Fitting a minibinder to a cyanobacterial glyoxalase-family protein

An exposed beta strand poses a double chemical problem. Its backbone needs hydrogen bonds to replace those it makes with water, while the oily and charged side chains around it need neighbours of matching shape and polarity. Such a strand ran through the site on this target, a glyoxalase/fosfomycin resistance/dioxygenase domain-containing protein from Cyanophyceae.

Target sequence: MANFSEIFVAIAADPWQEVVDFYRGLLNDEPASYSQDRYAEFLIQGLKLGIFKPSPQHQSEFTGTSGALSFCLEVDDLEEAIATVQALGGTIDSEISIASHGRECYAYDPAQNRLILHQSNAIQVNP

The starting minibinder had 79 residues and met the target mainly through its first helix, its first strand and a loop near its C-terminus.

Starting sequence: SRRLTRAEQRRFERRARRLLRGQARLFKRRHAGTDKRMFADVAARMPDGVAFRMRIEITGDGRQRVVRDPEEAPELDAN

Backbone model:
């Protein structure tokens, strides 16, 4: 029977253009698919992210909710990534957390979708 | 309106859980022992471009639960 051609994470974005522009800058990439004021797609470290404008019928489902996915975005320099998020209109609302696997903090895009910015410890030699 | 077969729905759910596994692990690391939750919308696109969307809840223990079954999502169609 029919198989899915793709599986991906989707986020609601209102304001849509500001959110698309945020990810364009954060990923330093253009959308892989773009339909003005409706839908755009990005590839984030092997994951497809679909950014859609909620339909009027479903807008209340997404307004003021924490229904968005927390993406873990691996970065080379956590402090630089924090500065970039802030420059692009996002926010940072947690202190840097230190764990055995690396450092991380929470960030939010302009539509309040959460990102986890994670910087790994040095790569192990010969695992 | 198109509906997924039972087999397609199970496959979608399995693929969605796999897609979210890393995110669920990270959420658990920060929120184990709390009552905090997060939600994720996951989409599947058929070869003909028709998209379906479901919503998955991730709890502080890292468990994933479908909280809105798949339904057709024209907002996510290709084009």
């Amino acid at each position: 029977m029919a198989n899915f051609s793709e599986i991906f994470v989707a986020i609601a974005a209102d304001p849509w253009q500001e959110v698309v522009d945020f990810y364009r800058g954060l990923l330093n990439d253009e959308p892989a698919s773009y339909s003005q004021d409706r839908y755009a797609e990005f590839l984030i470290q092997g994951l497809k992210l679909g950014i859609f404008k909620p339909s009027p019928q479903h807008q209340s489902e997404f307004t003021g909710t924490s229904g968005a996915l927390s993406f873990c975005l691996e970065v080379d320099d956590l402090e630089e990534a924090i500065a970039t998020v802030q420059a692009l209109g996002g926010t940072i609302d947690s202190e840097i957390s230190i764990a055995s696997h690396g450092r991380e903090c929470y960030a939010y895009d302009p539509a309040q979708n959460r990102l986890i910015l994670h910087q790994s410890n040095a790569i192990q030699v010969n695992p | 309106s198109r509906r997924l077969t039972r087999a397609e729905q199970r496959r979608f759910e399995r693929r969605a859980r796999r897609l979210l596994r890393g995110q669920a692990r990270l959420f658990k690391r920060r929120h184990a022992g709390t009552d905090k939750r997060m939600f994720a919308d996951v989409a599947a696109r058929m070869p003909d471009g028709v998209a379906f969307r479901m919503r998955i809840e991730i709890t502080g223990d890292g468990r994933q639960r479908v909280v809105r079954d798949p339904e057709e999502a024209p907002e996510l169609d290709a084009n």

Structures and binding outcomes alike were computed, with nothing measured in the lab. Each variant was made from, and compared with, the best design up to that point, called the template.

1. Arg15Met changed a residue in the binder's first helix that rested against target Ile7. Predicted binding was about the same, and the template stayed. Methionine kept the Ile7 contact and also reached target Phe4, while elsewhere binder His31 lost its hydrogen bond to target Tyr106. Arginine's hydrocarbon stem probably served Ile7 about as well as methionine did.

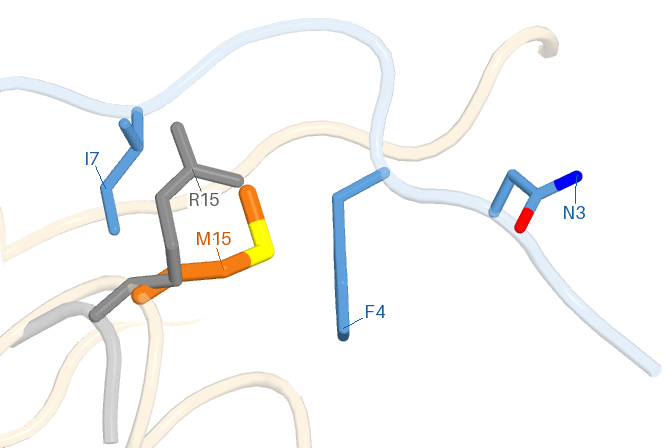
Arg15Met beside target Asn3, Phe4 and Ile7, with the old side chain in gray, the new one in orange and target residues in blue. These views use one predicted model apiece and draw its polar contacts as dashes; the text follows the consensus of the predictions, so the two can differ.

2. Arg11Glu reversed a charge in the same helix, where the arginine lay against target Phe4. The variant was a better predicted binder and became the template. Glutamate touched target Ala2 as well as Phe4, and more distant contacts appeared, including a salt bridge from binder Arg53 to target Glu61 and a hydrogen bond from binder Glu75 to target His58. An acid may have eased repulsion within this arginine-rich helix and helped it settle beside the target's N-terminus.

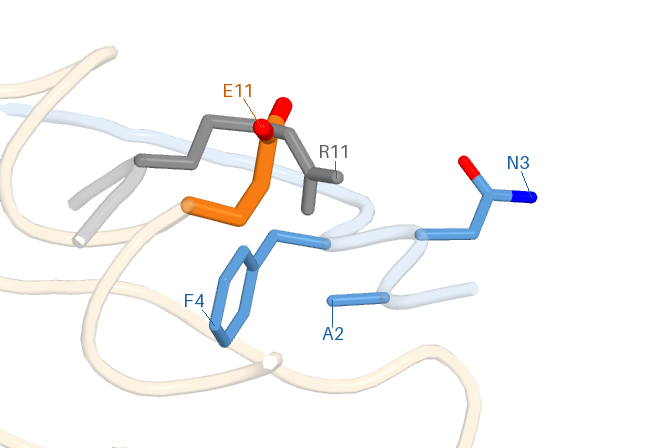
Arg11Glu with target Ala2, Asn3 and Phe4.

3. Ala44Met lengthened a small side chain on the binder's first strand that touched target Phe4. This gave a poorer predicted binder, and the change was dropped. Methionine reached both Phe4 and Ile7 of the target, but binder Leu4 lost its own contact with Phe4. The extra bulk may have disturbed a cluster that already fitted closely.

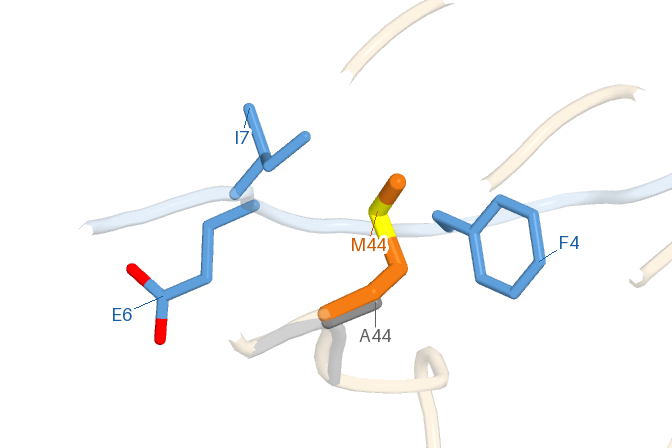
Ala44Met with target Phe4, Glu6 and Ile7.

4. Met38His placed a polar ring early in the first strand, where methionine had lain against target Ser70. The variant was a comparable predicted binder and was not kept. Histidine touched target Leu69 and hydrogen-bonded to target Arg114. Among other shifts, binder Arg29 gained a salt bridge to target Glu104, and binder Gln23 lost its hydrogen bond to the backbone of target Cys72. Gains and losses apparently cancelled.

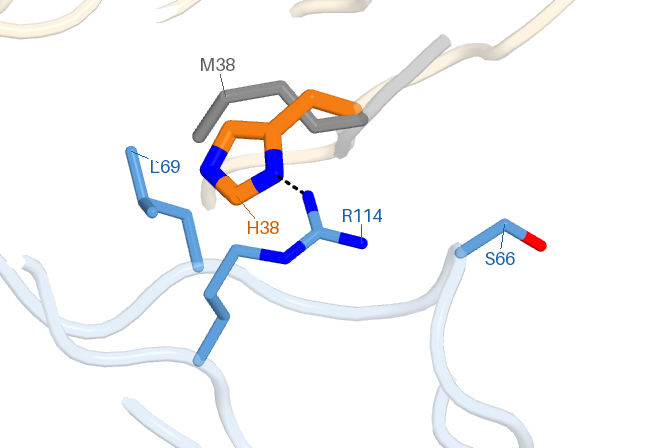
Met38His with target Ser66, Leu69 and Arg114, the old binder superimposed on the new pose.

5. Leu19Pro and Glu75Met came together. Leu19, in the first helix, nestled among target Ile7, Phe8, Val9 and Leu47; Glu75, in the C-terminal loop, touched target Phe52 and hydrogen-bonded to target Ser55 and His58. The pair made a poorer predicted binder and was set aside. Proline retained only Ile7, and methionine only Phe52. Lost packing, lost hydrogen bonds or proline's tendency to disrupt a helix could each have contributed.

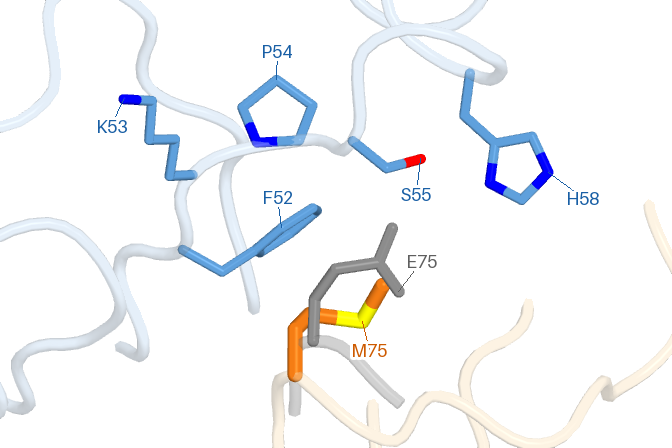
Glu75Met with target Phe52, Ser55, His58 and their neighbours.

6. Phe39Val removed an aromatic ring from a first-strand residue whose backbone was hydrogen-bonded to that of target Ser70. Predicted binding hardly moved, so the template kept phenylalanine. Valine touched target Ala68 and made its backbone bond with target Leu69 instead. The position seemed to work mainly through its main chain, a role that strand-friendly valine could also fill.

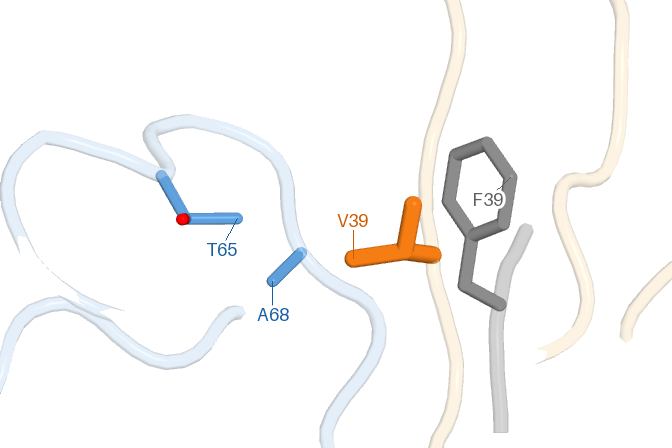
Phe39Val with target Thr65 and Ala68.

7. Ala44Gln enlarged the strand residue beside target Phe4, while Leu76Gly removed a loop side chain that sat against target Ala10, Tyr39 and Phe52. The result was a far poorer predicted binder, and neither change was retained. The complex was too uncertain for new contacts to be read. Glutamine may have crowded position 44, as methionine seemed to, and glycine may have both loosened the loop and uncovered a hydrophobic patch. Their shares could not be separated.

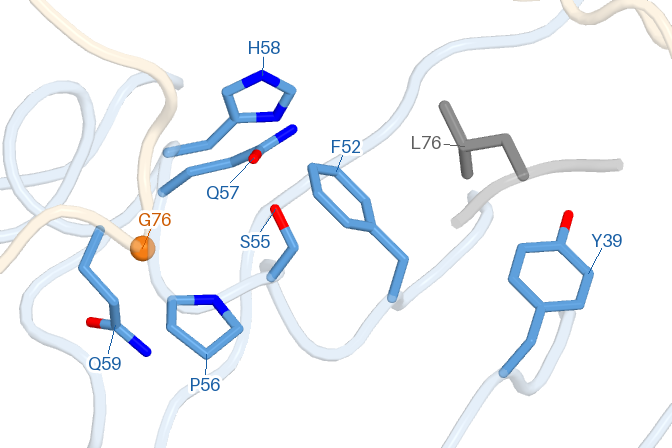
Leu76Gly, overlaid on the template's pose, with target residues including Tyr39, Phe52 and His58.

8. Ala43Ser added a hydroxyl to a strand residue that both touched target Phe8 and paired with its backbone. This variant was a far poorer predicted binder and was discarded. Serine kept both interactions, although binder Leu19 slipped away from target Val9 and binder Glu75 lost its packing against target Ser55. These modest shifts did not explain so large a fall. One possibility was the cost of burying a hydroxyl without a hydrogen-bonding partner.

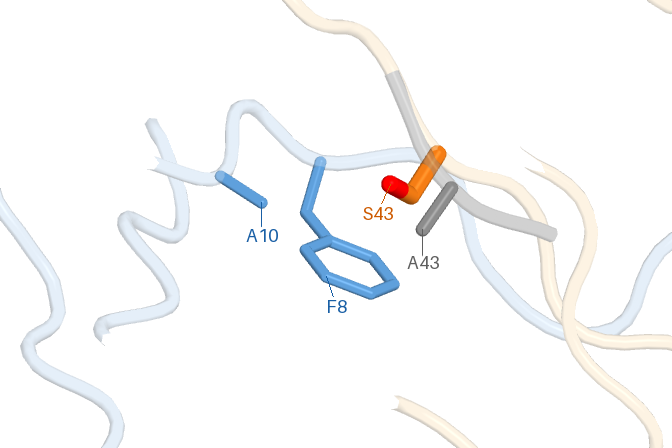
Ala43Ser with target Phe8 and Ala10.

9. Arg45His changed a strand residue that formed salt bridges with target Glu6 and Glu41, hydrogen-bonded to target Tyr39 and lay against target Phe8. Its backbone also paired with target Ser5 and Glu6. Histidine made a far poorer predicted binder, so arginine stayed. No reliable binding arrangement emerged. Being shorter and mostly uncharged at neutral pH, histidine probably could not bridge the target's acids as arginine had.

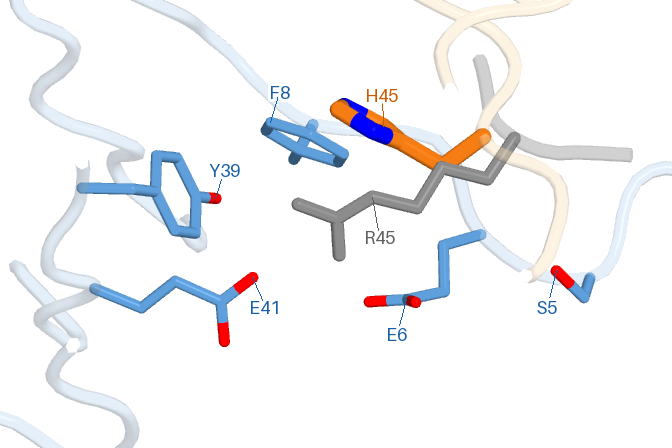
Arg45His, overlaid on the template's pose, with target Ser5, Glu6, Phe8, Tyr39 and Glu41.

10. Ala16Trp put the largest side chain at a first-helix position that only grazed target Ile7. It produced a far poorer predicted binder and went no further. The variant could not be placed on the target with any certainty. Alanine's light contact need not have meant spare room, and the indole ring may have collided with the target or with the binder's own fold.

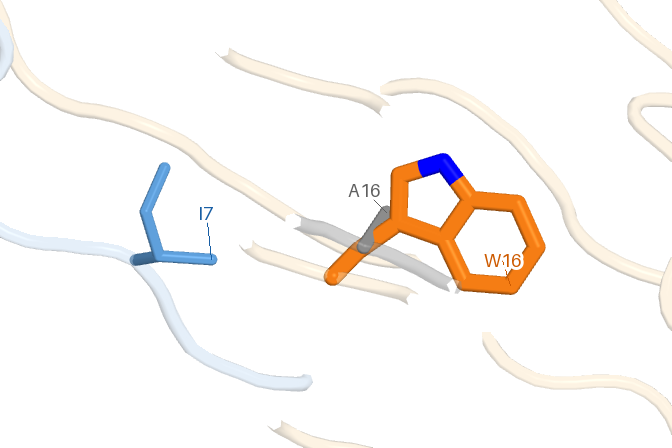
Ala16Trp with target Ile7.

11. Leu19Arg and Leu26Trp both altered the first helix, where Leu19 met target Ile7, Phe8, Val9 and Leu47, and Leu26 met target Cys72. Together they gave a far poorer predicted binder, leaving the template unchanged. There was no dependable model of the new contacts. A charge driven into an oily patch was a plausible cause, though tryptophan's bulk could also have been responsible.

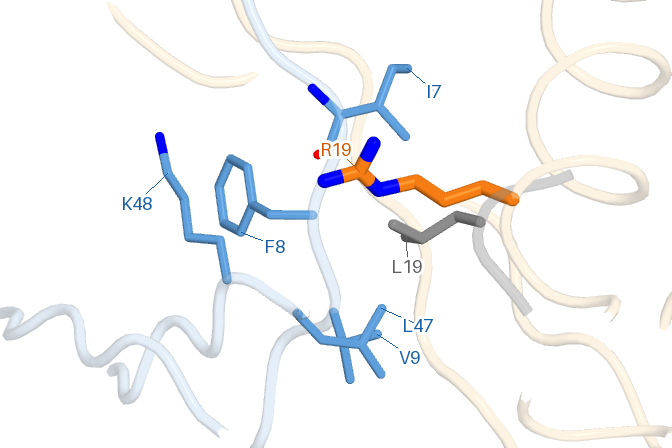
Leu19Arg, overlaid on the template's pose, with target Ile7, Phe8, Val9, Leu47 and Lys48.

12. Leu20Phe enlarged a helix residue that just brushed target Val9, and Arg68Ile replaced a third-strand residue that formed a salt bridge with target Glu61. The variant was a far poorer predicted binder and was not carried forward. Its position on the target was unresolved. Isoleucine could not supply the salt bridge, and phenylalanine may have strained the packing around the helix, so either change might have mattered.

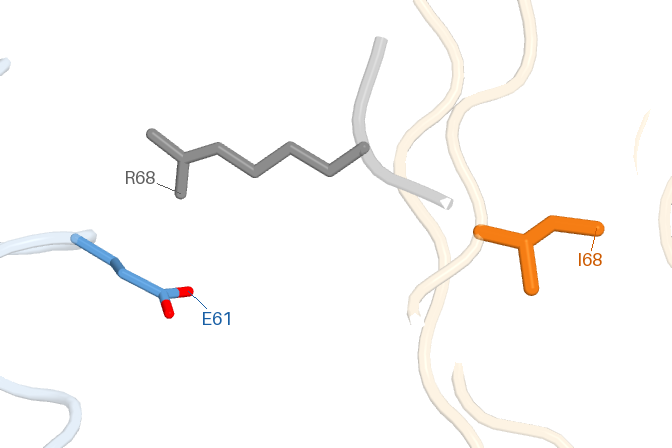
Arg68Ile, overlaid on the template's pose, with target Glu61.

13. Arg30Met removed a charge near the end of the first helix, where arginine formed a salt bridge with target Glu104. A better predicted binder resulted, and it became the template. Methionine settled against target His101, Ile116 and His118. A surface salt bridge often yields little because both charges are already well served by water, and a flexible nonpolar chain probably gained more by covering this part of the target's sheet.

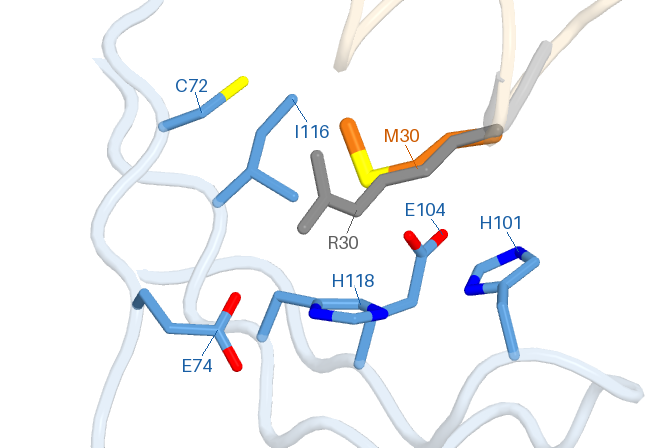
Arg30Met with target residues including His101, Glu104, Ile116 and His118.

14. Ala40Val and Ala73Phe enlarged two alanines. Ala40, on the first strand, skimmed target Leu69, while Ala73, in the C-terminal loop, had no consistent partner. The combination was a better predicted binder, and both changes entered the template. Valine met target Val9, and phenylalanine lay among target Phe52, His58 and Phe62. Binder Met30 also shifted from target Ile116 toward Ala99 and Glu104. Added hydrophobic and aromatic packing was the likely benefit, but neither change was tested alone.

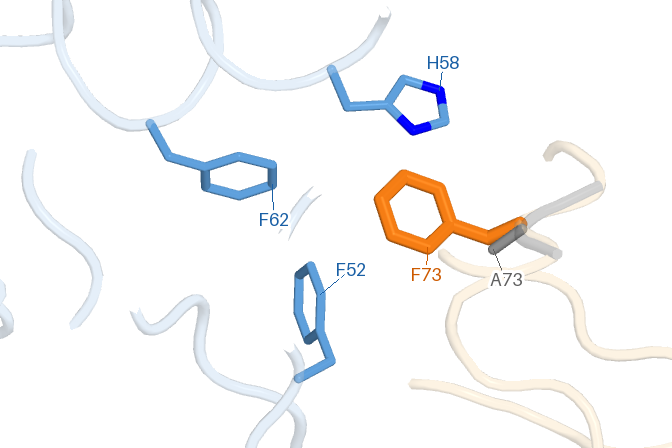
Ala73Phe with target Phe52, His58 and Phe62.

15. Phe39Tyr added a hydroxyl to the strand residue whose backbone paired with target Ser70. As a predicted binder the variant was about equal to the template, which was retained. Tyrosine made the same backbone bond and nothing new. Together with the earlier valine, this suggested that the side chain here contributed little to the interface.

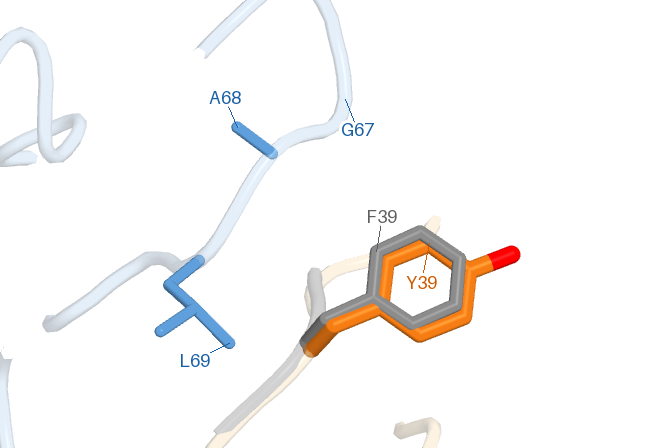
Phe39Tyr with target Gly67, Ala68 and Leu69.

16. Glu11Lys returned a positive charge to the helix position touching target Ala2 and Phe4, and Leu76Ala shortened the loop residue lying against target Phe8, Ala10, Tyr39 and Phe52. This was a poorer predicted binder, and the template stood. Lysine kept Phe4 and hydrogen-bonded to the backbone of Ala2, while alanine held only Phe8 and Tyr39. Binder Phe73 left target His58 and Phe62 for Ala10, perhaps drifting into the space that leucine had vacated. Both changes could have cost something, since glutamate had already outperformed a positive residue at position 11.

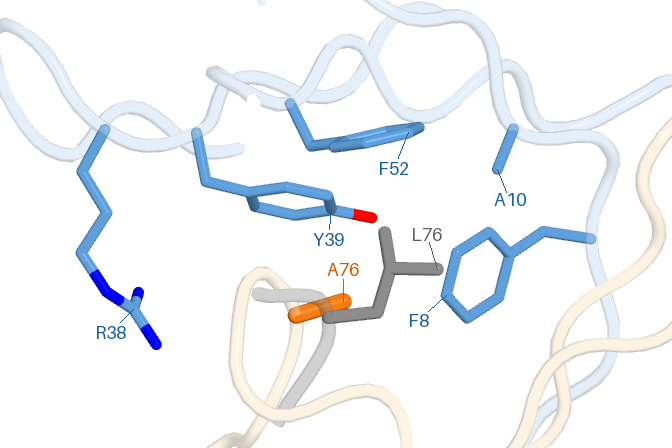
Leu76Ala with target Phe8, Ala10, Arg38, Tyr39 and Phe52.

The best design overall was variant 14, which carried Arg11Glu, Arg30Met, Ala40Val and Ala73Phe. It was a far better predicted binder than the starting design, and its interface was modelled with confidence.

Final sequence: SRRLTRAEQREFERRARRLLRGQARLFKRMHAGTDKRMFVDVAARMPDGVAFRMRIEITGDGRQRVVRDPEEFPELDAN

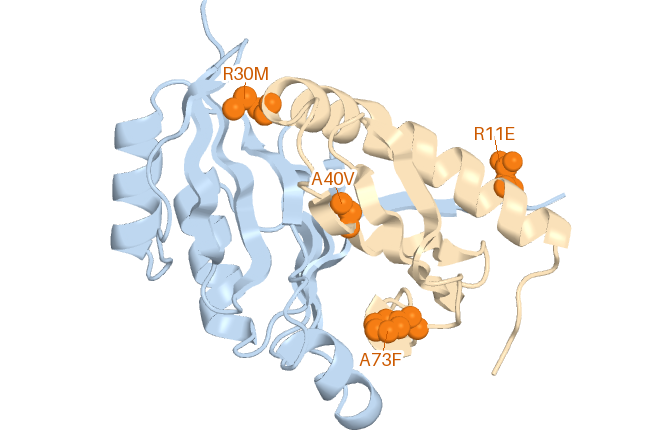
The whole final complex, with the target in pale blue, the binder in pale orange and side chains that differ from the start as orange spheres.

The predictions favored a binder whose first strand paired with the target's Ser5 to Ala10 strand through binder Asp41, Ala43 and Arg45. Along it, they preferred small alanines at positions 43 and 44, and a long, positive arginine at 45 to reach target Glu6 and Glu41. Binder positions 38 and 39 tolerated the alternatives tried.

Around that strand, the favored side chains were largely nonpolar. In the binder's helix these were Leu19 against the target's Ile7, Phe8 and Leu47 patch and Met30 near target His118, with an acid preferred at position 11. In its loop, Phe73 and Leu76 covered the aromatic surface around target Phe52, beside the hydrogen bonds of binder Glu75. The evidence for these loop residues, as for binder Leu19, Val40 and Arg68, came only from paired changes.

The predictions argued against a hydroxyl at binder position 43, bulk at 16 or 44, and histidine in place of Arg45. With less certainty, they also disfavored proline or arginine at 19 and a shortened side chain at 76. Overall, they rewarded leaving the close-fitting centre of the strand pair intact while extending nonpolar contact on either side.